# Mutating a minibinder against ferrous iron transport protein A

The target is ferrous iron transport protein A from Prosthecochloris.

Target sequence: MKLLSTLCNGETGIISQFIPPHKPIQAYGKQARARHRLTAQRMRENGFTEGEKITMLQNEGAGPLVIRINTRQTVLVRSVAEQIVVQSPDKTGNRR

Starting binder: SQRIKVIFEDPKTGDIVFMEITPISKDKNGKPLFRLRIDGFDDNDIKIYELELNEEEFKKKFPKEMKEVLKILKKLQ

The predicted pose of the binder on its target:
Amino acid sequence: MKLLSTLCNGETGIISQFIPPHKPIQAYGKQARARHRLTAQRMRENGFTEGEKITMLQNEGAGPLVIRINTRQTVLVRSVAEQIVVQSPDKTGNRR
Amino acid sequence: SQRIKVIFEDPKTGDIVFMEITPISKDKNGKPLFRLRIDGFDDNDIKIYELELNEEEFKKKFPKEMKEVLKILKKLQ
Repeated sequence: MKLLSTLCNGETGIISQFIPPHKPIQAYGKQARARHRLTAQRMRENGFTEGEKITMLQNEGAGPLVIRINTRQTVLVRSVAEQIVVQSPDKTGNRR
Repeated sequence: SQRIKVIFEDPKTGDIVFMEITPISKDKNGKPLFRLRIDGFDDNDIKIYELELNEEEFKKKFPKEMKEVLKILKKLQ
């Protein structure tokens, strides 16, 4: 498993999951869980769904990243890319 | 006009913020003017903000790391 932030320029990854940020979200039990679920839902609505392909366009090791997802370029602040787990291109696409 | 998505983390709340930036004409001083559509988070609801900012106003309003985002946006145009 590897984070989206570790892809090199030109490398492609397949979104497999999202992980929570390392710093705590405002922690009021039910409200905090609702915000986390709403954030994941909004990521999916913006094209960041499990199984979706991302191509790294610009990663200098520091600072924001540029990716291509769904044929569109998106700029990510690095802390966001550290919350997205990717896998190598899925070979099961050839067998499904 | 081409819209560029920018996704960042609000440093105060930790929420993920989704922004769409559309470059528009230059302001009266010849500086680039951008239209921003920002999907924020207010309690359990998404709250949408629309702003028009020049480069100077953008740098003042958003976190320090967003200055590097502006450099990237200029290159992508």

Every structure and outcome here is a computational prediction about the interface, not a measurement.

## Ile7→Val/Phe41→Leu

We begin with Ile7, in the binder's first strand, against target Phe48, Thr74, Leu76 and Val80. Binder Phe41, in the third strand, meets target Arg35 and Leu38.

The modelled interface improves, and both mutations stay. Val7 gives up target Thr74 but keeps the hydrophobic contacts and backbone hydrogen bonds to Val75 and Val77. Leu41 lies against target Leu38 and Arg42. Smaller side chains may fit more comfortably, though either could be responsible.

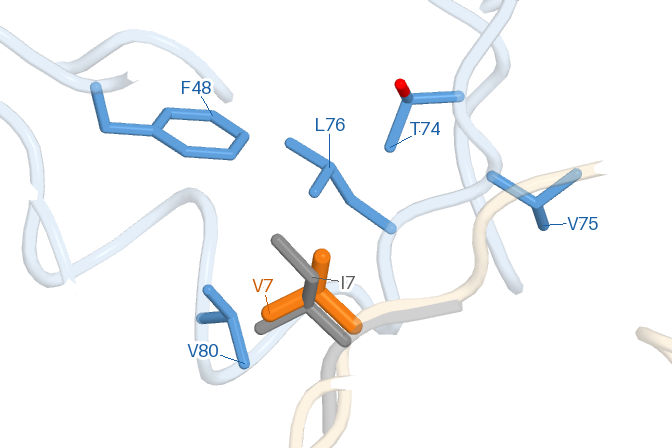
Ile7→Val near target Phe48, Leu76 and Val80, with the old side chain gray, the new orange and the target blue. Each close-up shows one of several predicted models, with close polar atoms joined by dashes; some don't hold up in repeat predictions, and the text doesn't count them.

## Phe8→Leu/Glu68→Ile

Binder Phe8 rests on target Val77, and Glu68, in the binder's second helix, on target Pro64.

This trial scores below the running best. Ile68 additionally reaches target Val75, but Leu8 only grazes Val77, and the helix loses other contacts. The added hydrophobic contact apparently cannot compensate.

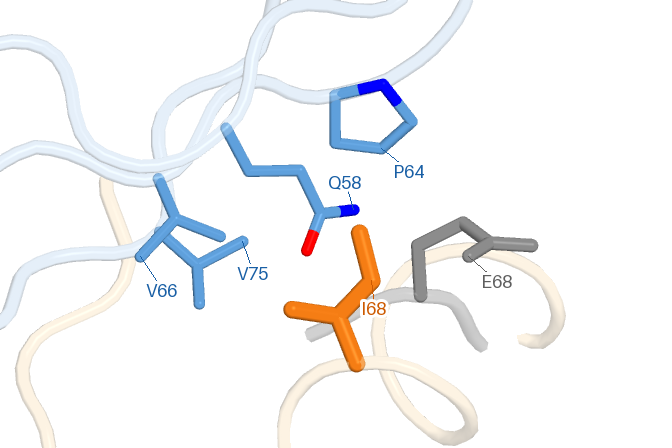
Glu68→Ile near target Pro64 and Val75, with the old binder overlaid on the new pose.

## Phe18→His/Leu73→Met

Phe18, in the binder's second strand, nestles among target Arg42, Met43, Asn46 and Phe48. Binder Leu73 just brushes target Val75.

Predicted binding is reduced. His18 loses target Arg42, and Met73 makes no lasting contact. A smaller, more polar ring probably fills this site less well, although helix contacts slip too.

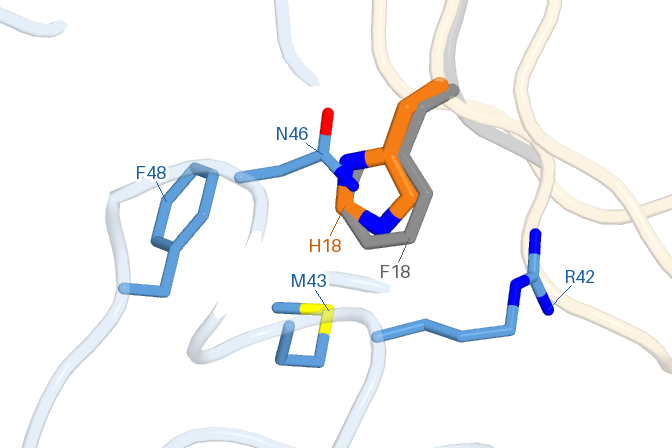
Phe18→His among target Arg42, Met43, Asn46 and Phe48.

## Val6→Trp/Leu76→Tyr

Binder Val6 and Leu76 both skim target Val75, with Leu76 also near target Gln73.

The modelled interface deteriorates sharply. Trp6 reaches target Val75, and Tyr76 hydrogen-bonds to target Gln58, yet binder Glu65 and Val69 lose their contacts. The bulky rings may be displacing the helix.

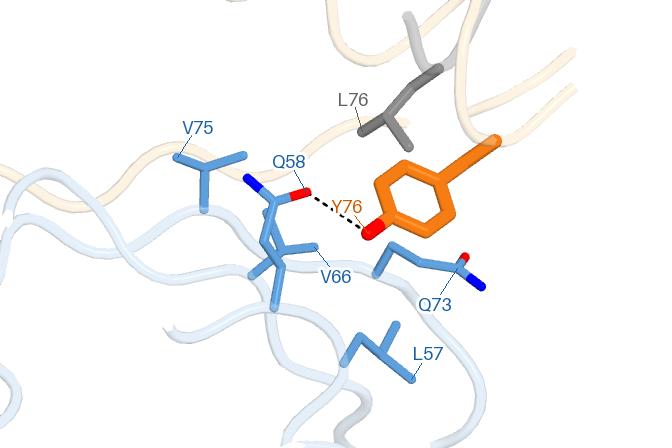
Leu76→Tyr near target Gln58 and Val66.

## Lys12→Glu/Glu65→Asp

Lys12 sits in a binder loop, clear of the target, while Glu65 leans from the helix onto target Val77.

The pair ranks lower. Neither new residue holds a contact, and binder Asn44 loses a hydrogen bond to target Arg35. Aspartate may be too short to reach.

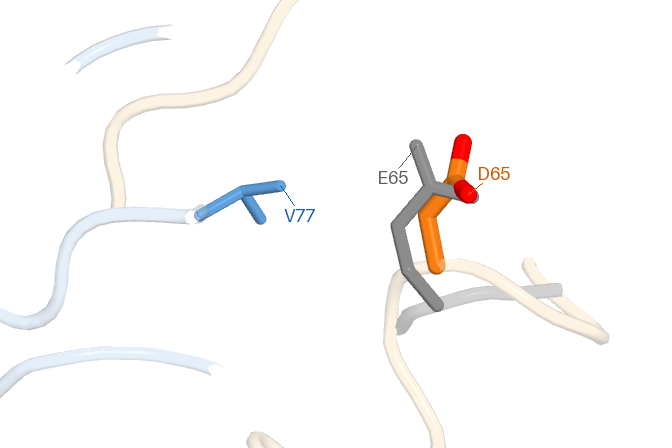
Glu65→Asp near target Val77.

## Asp39→Glu/Gly40→Ser

In the binder's third strand, Asp39 holds target Arg42 through a salt bridge and a backbone hydrogen bond. Binder Gly40 lightly touches that arginine.

Here the modelled interaction gets stronger, giving a new running best. Glu39 keeps both bonds and adds a hydrogen bond to target Asn46, while Ser40 remains marginal. The longer acid plausibly helps, though it is not tested alone.

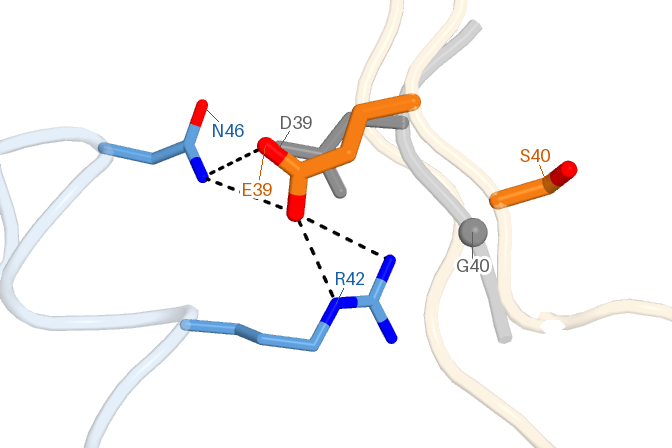
Asp39→Glu/Gly40→Ser beside target Arg42 and Asn46.

## Phe8→Leu/Lys64→Glu

We return to binder Phe8, on target Val77, now paired with Lys64, a helix residue with no persistent target contact.

The design scores below the running best. Glu64 finds target Pro64, but Leu8 again only skims target Val77. Losing the ring's broad surface may be the cost.

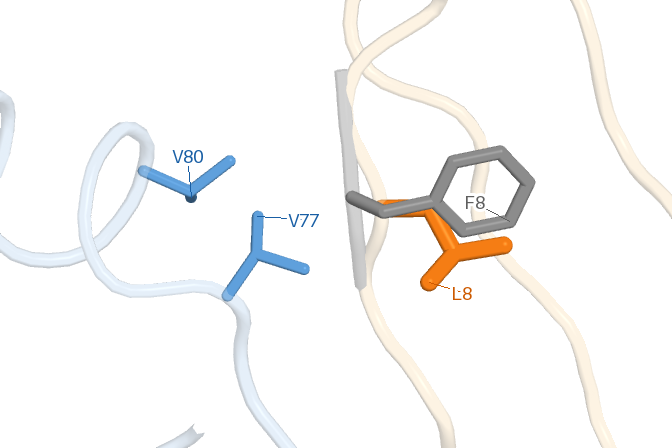
Phe8→Leu near target Val77 and Val80.

## Glu9→Pro/Lys71→Glu

Binder Glu9, in the first strand, hydrogen-bonds to target Ser79. Binder Lys71, in the helix, has no regular partner on the target.

Predicted binding is improved, so we keep both. Pro9 trades the hydrogen bond for contact with target Val77, while Glu71 stays clear. Proline's nonpolar ring may suit that valine, though the charge reversal could also contribute.

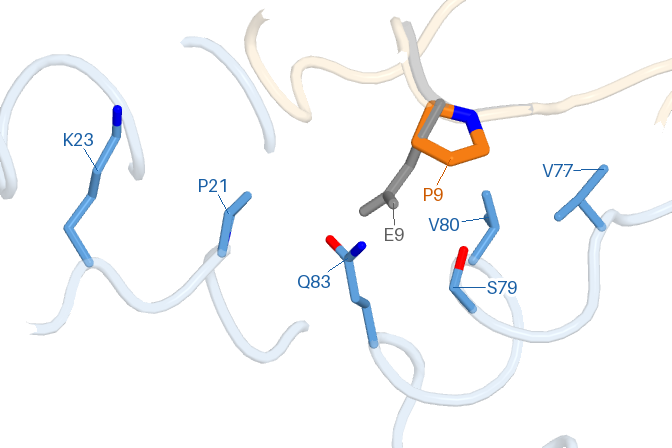
Glu9→Pro near target Val77 and Ser79.

## Glu68→Leu/Ile72→Met

Both of these binder helix residues lie against target Pro64.

The modelled interaction gets weaker. Leu68 hardly reaches that proline, and Met72 moves to target Val66, Gln73 and Val75. Contact with Pro64 may be worth more than what replaces it.

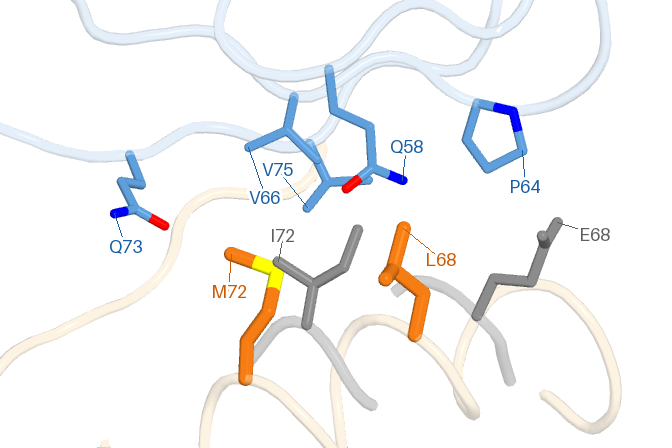
Glu68→Leu/Ile72→Met near target Pro64, Val66 and Val75, with the old binder overlaid on the new pose.

## Lys5→Gln/Leu76→Gln

Lys5, in the binder's first strand, hydrogen-bonds to the backbone of target Asn46 and Val75 and touches Thr74 and the like-charged Arg72. Binder Leu76 brushes target Val66, Gln73 and Val75.

This combination ranks lower. Gln5 removes the charge conflict and adds hydrogen bonds to target Gln73 and Thr74, but binder Glu65 and Val69 lose their contacts. Polar Gln76 may anchor the helix poorly.

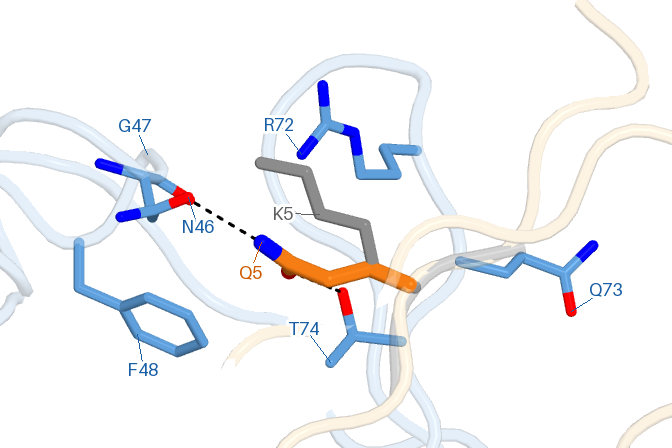
Lys5→Gln near target Asn46, Arg72 and Thr74.

## Phe18→Tyr/Glu39→Lys

Binder Phe18 and Glu39 both engage target Arg42 and Asn46.

Predicted binding is greatly reduced. Both new residues keep target Asn46 but lose Arg42, as does the backbone of binder Ile16. Lysine probably repels the arginine, and tyrosine's hydroxyl may add to the disruption.

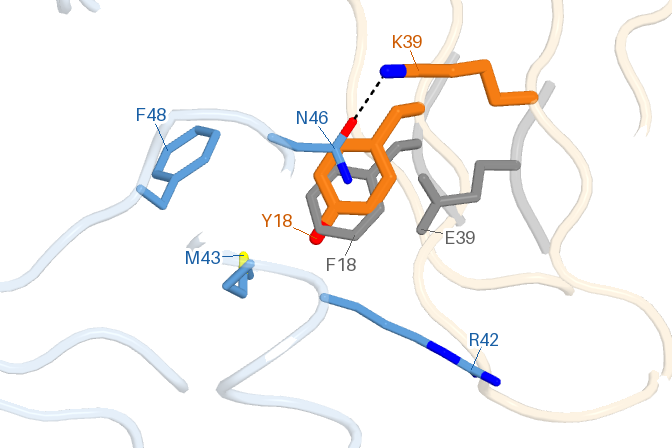
Phe18→Tyr/Glu39→Lys around target Arg42 and Asn46.

## Lys5→Asn/Asn44→Asp

Binder Lys5 still sits beside target Arg72, and Asn44, in a binder loop, grazes target Leu38.

Predicted binding is essentially unchanged, and the running best stands. Asn5 hydrogen-bonds to target Arg72 but loses Asn46, and Asp44 only brushes target Arg35. Gains and losses may cancel.

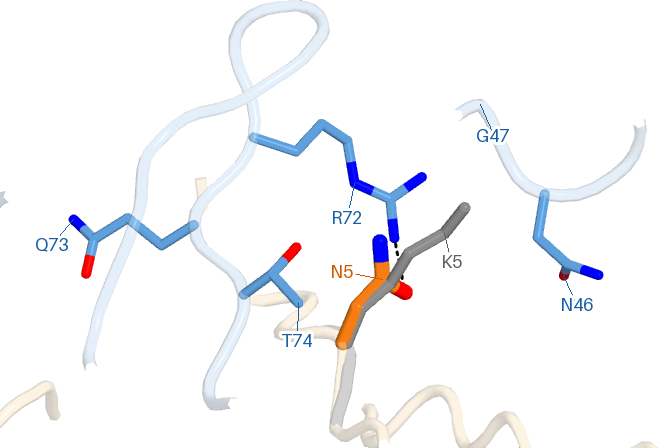
Lys5→Asn near target Asn46, Arg72 and Thr74.

## Lys5→Asn/Phe18→Asp

Now binder Lys5, beside target Arg72, changes along with Phe18, which covers target Arg42, Met43, Asn46 and Phe48.

The result scores far below the running best. Asn5 keeps only its backbone link to target Val75, Asp18 largely vacates its site, and binder Asp15 loses its salt bridge to target Arg35. Since the previous trial tolerates Asn5, the small, charged Asp18 is the likelier cause.

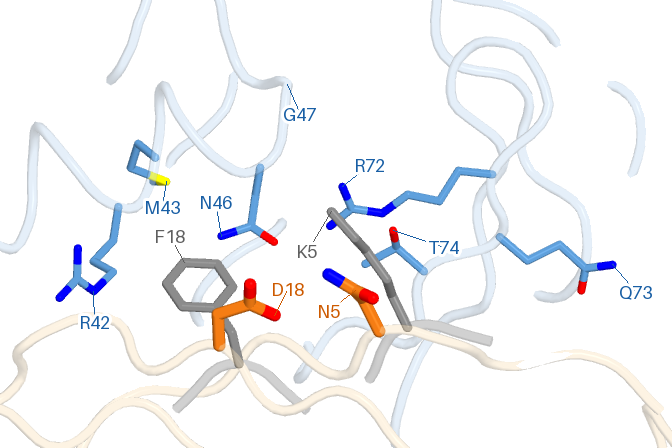
Lys5→Asn/Phe18→Asp near target Arg42, Met43, Asn46 and Arg72.

## Lys5→Gly/Leu73→Val

Binder Lys5 lies along target Arg72 and Thr74, while Leu73 sits at the fringe of target Val75.

The modelled interface improves, and both mutations carry forward. Gly5 pairs its backbone with target Gln73 and Val75, and Val73 stays peripheral. Binder Ile4 and Leu76 now meet target Gln73, and Leu76 also Val66. Less bulk may allow a closer fit; charge relief seems an incomplete explanation, since glutamine and asparagine offer that too.

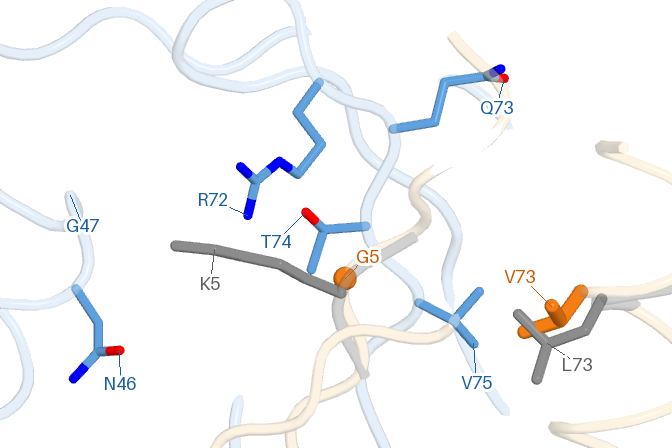
Lys5→Gly/Leu73→Val near target Arg72, Gln73 and Val75.

## Phe8→Leu/Phe18→Tyr

Binder Phe8 covers target Val77, and Phe18 occupies its site between target Arg42 and Phe48.

The design ranks far lower. Leu8 keeps target Val77 this time, but Tyr18 abandons target Arg42, Met43 and Phe48 and hydrogen-bonds to Arg72. That points to a poor fit for the hydroxyl, without clearing Leu8.

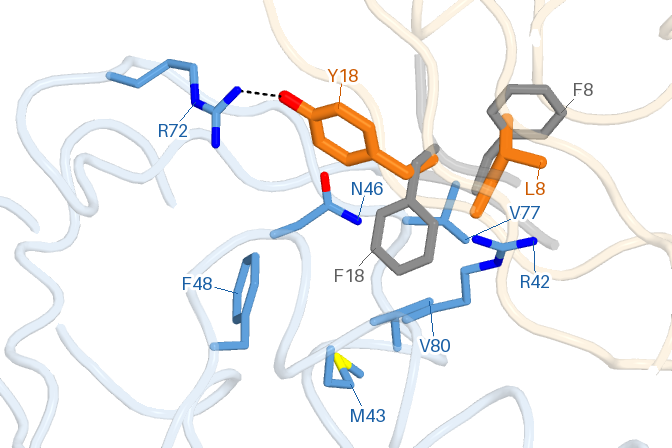
Phe8→Leu/Phe18→Tyr near target Arg42, Phe48, Arg72 and Val77.

## Val73→Ser/Leu76→Val

In the binder's helix, Val73 lightly touches target Val75, and Leu76 rests against target Val66 and Gln73.

The modelled interaction gets weaker. Both positions keep their partners, so their own contacts don't explain this. Binder Ile4 and Glu65 lose theirs, perhaps reflecting a subtle shift.

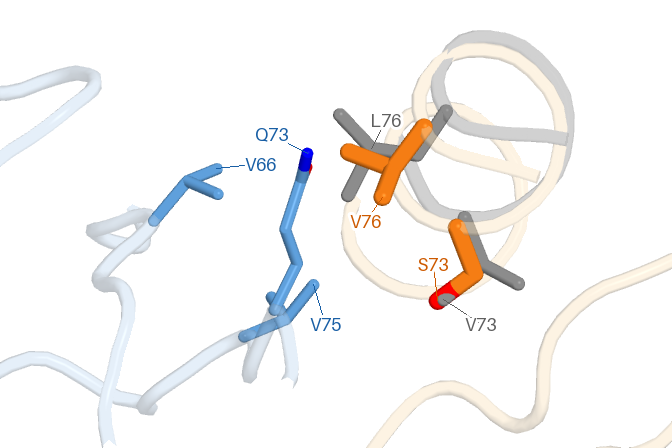
Val73→Ser/Leu76→Val near target Val66, Gln73 and Val75.

## What the target wants from a binder

The overall best carries Lys5→Gly/Ile7→Val/Glu9→Pro/Asp39→Glu/Gly40→Ser/Phe41→Leu/Lys71→Glu/Leu73→Val. It ranks far higher than the start, with a confidently predicted interface.

Final binder: SQRIGVVFPDPKTGDIVFMEITPISKDKNGKPLFRLRIESLDDNDIKIYELELNEEEFKKKFPKEMKEVLEIVKKLQ

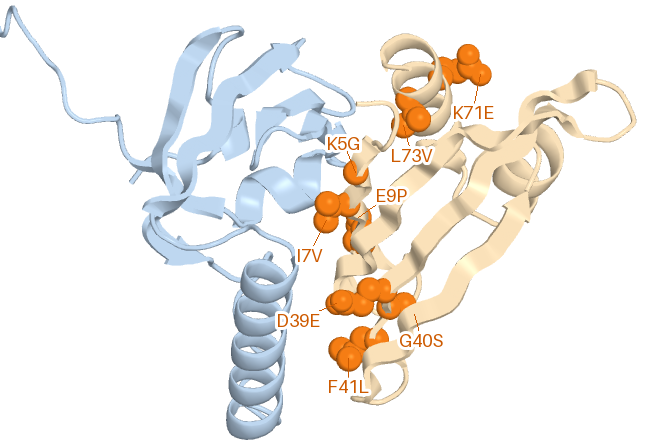
The final complex, with the target pale blue, the binder pale orange and mutated side chains as orange spheres.

The mutations come in pairs, so individual preferences remain inferences. The predictions favor a first strand that pairs with the backbone of target Gln73, Val75 and Val77. That strand does best with glycine at binder position 5, a compact hydrophobe at 7, and Phe8 and Pro9 against target Val77.

They favor phenylalanine at binder position 18, since every replacement tried loses target Arg42 and ranks lower. Acids suit the target's arginines: binder Asp15 pairs with Arg35, Glu20 with Arg72, and Glu39 with Arg42. Binder Leu41 covers target Leu38.

Along the binder's helix, the predictions favor keeping Glu65 against target Val77, Glu68, Val69 and Ile72 around target Pro64, and Leu76 against target Val66. They disfavor polar replacements at binder position 18, positive charge at 39, and large rings at 6 and 76 together, whose new contacts come with a looser helix.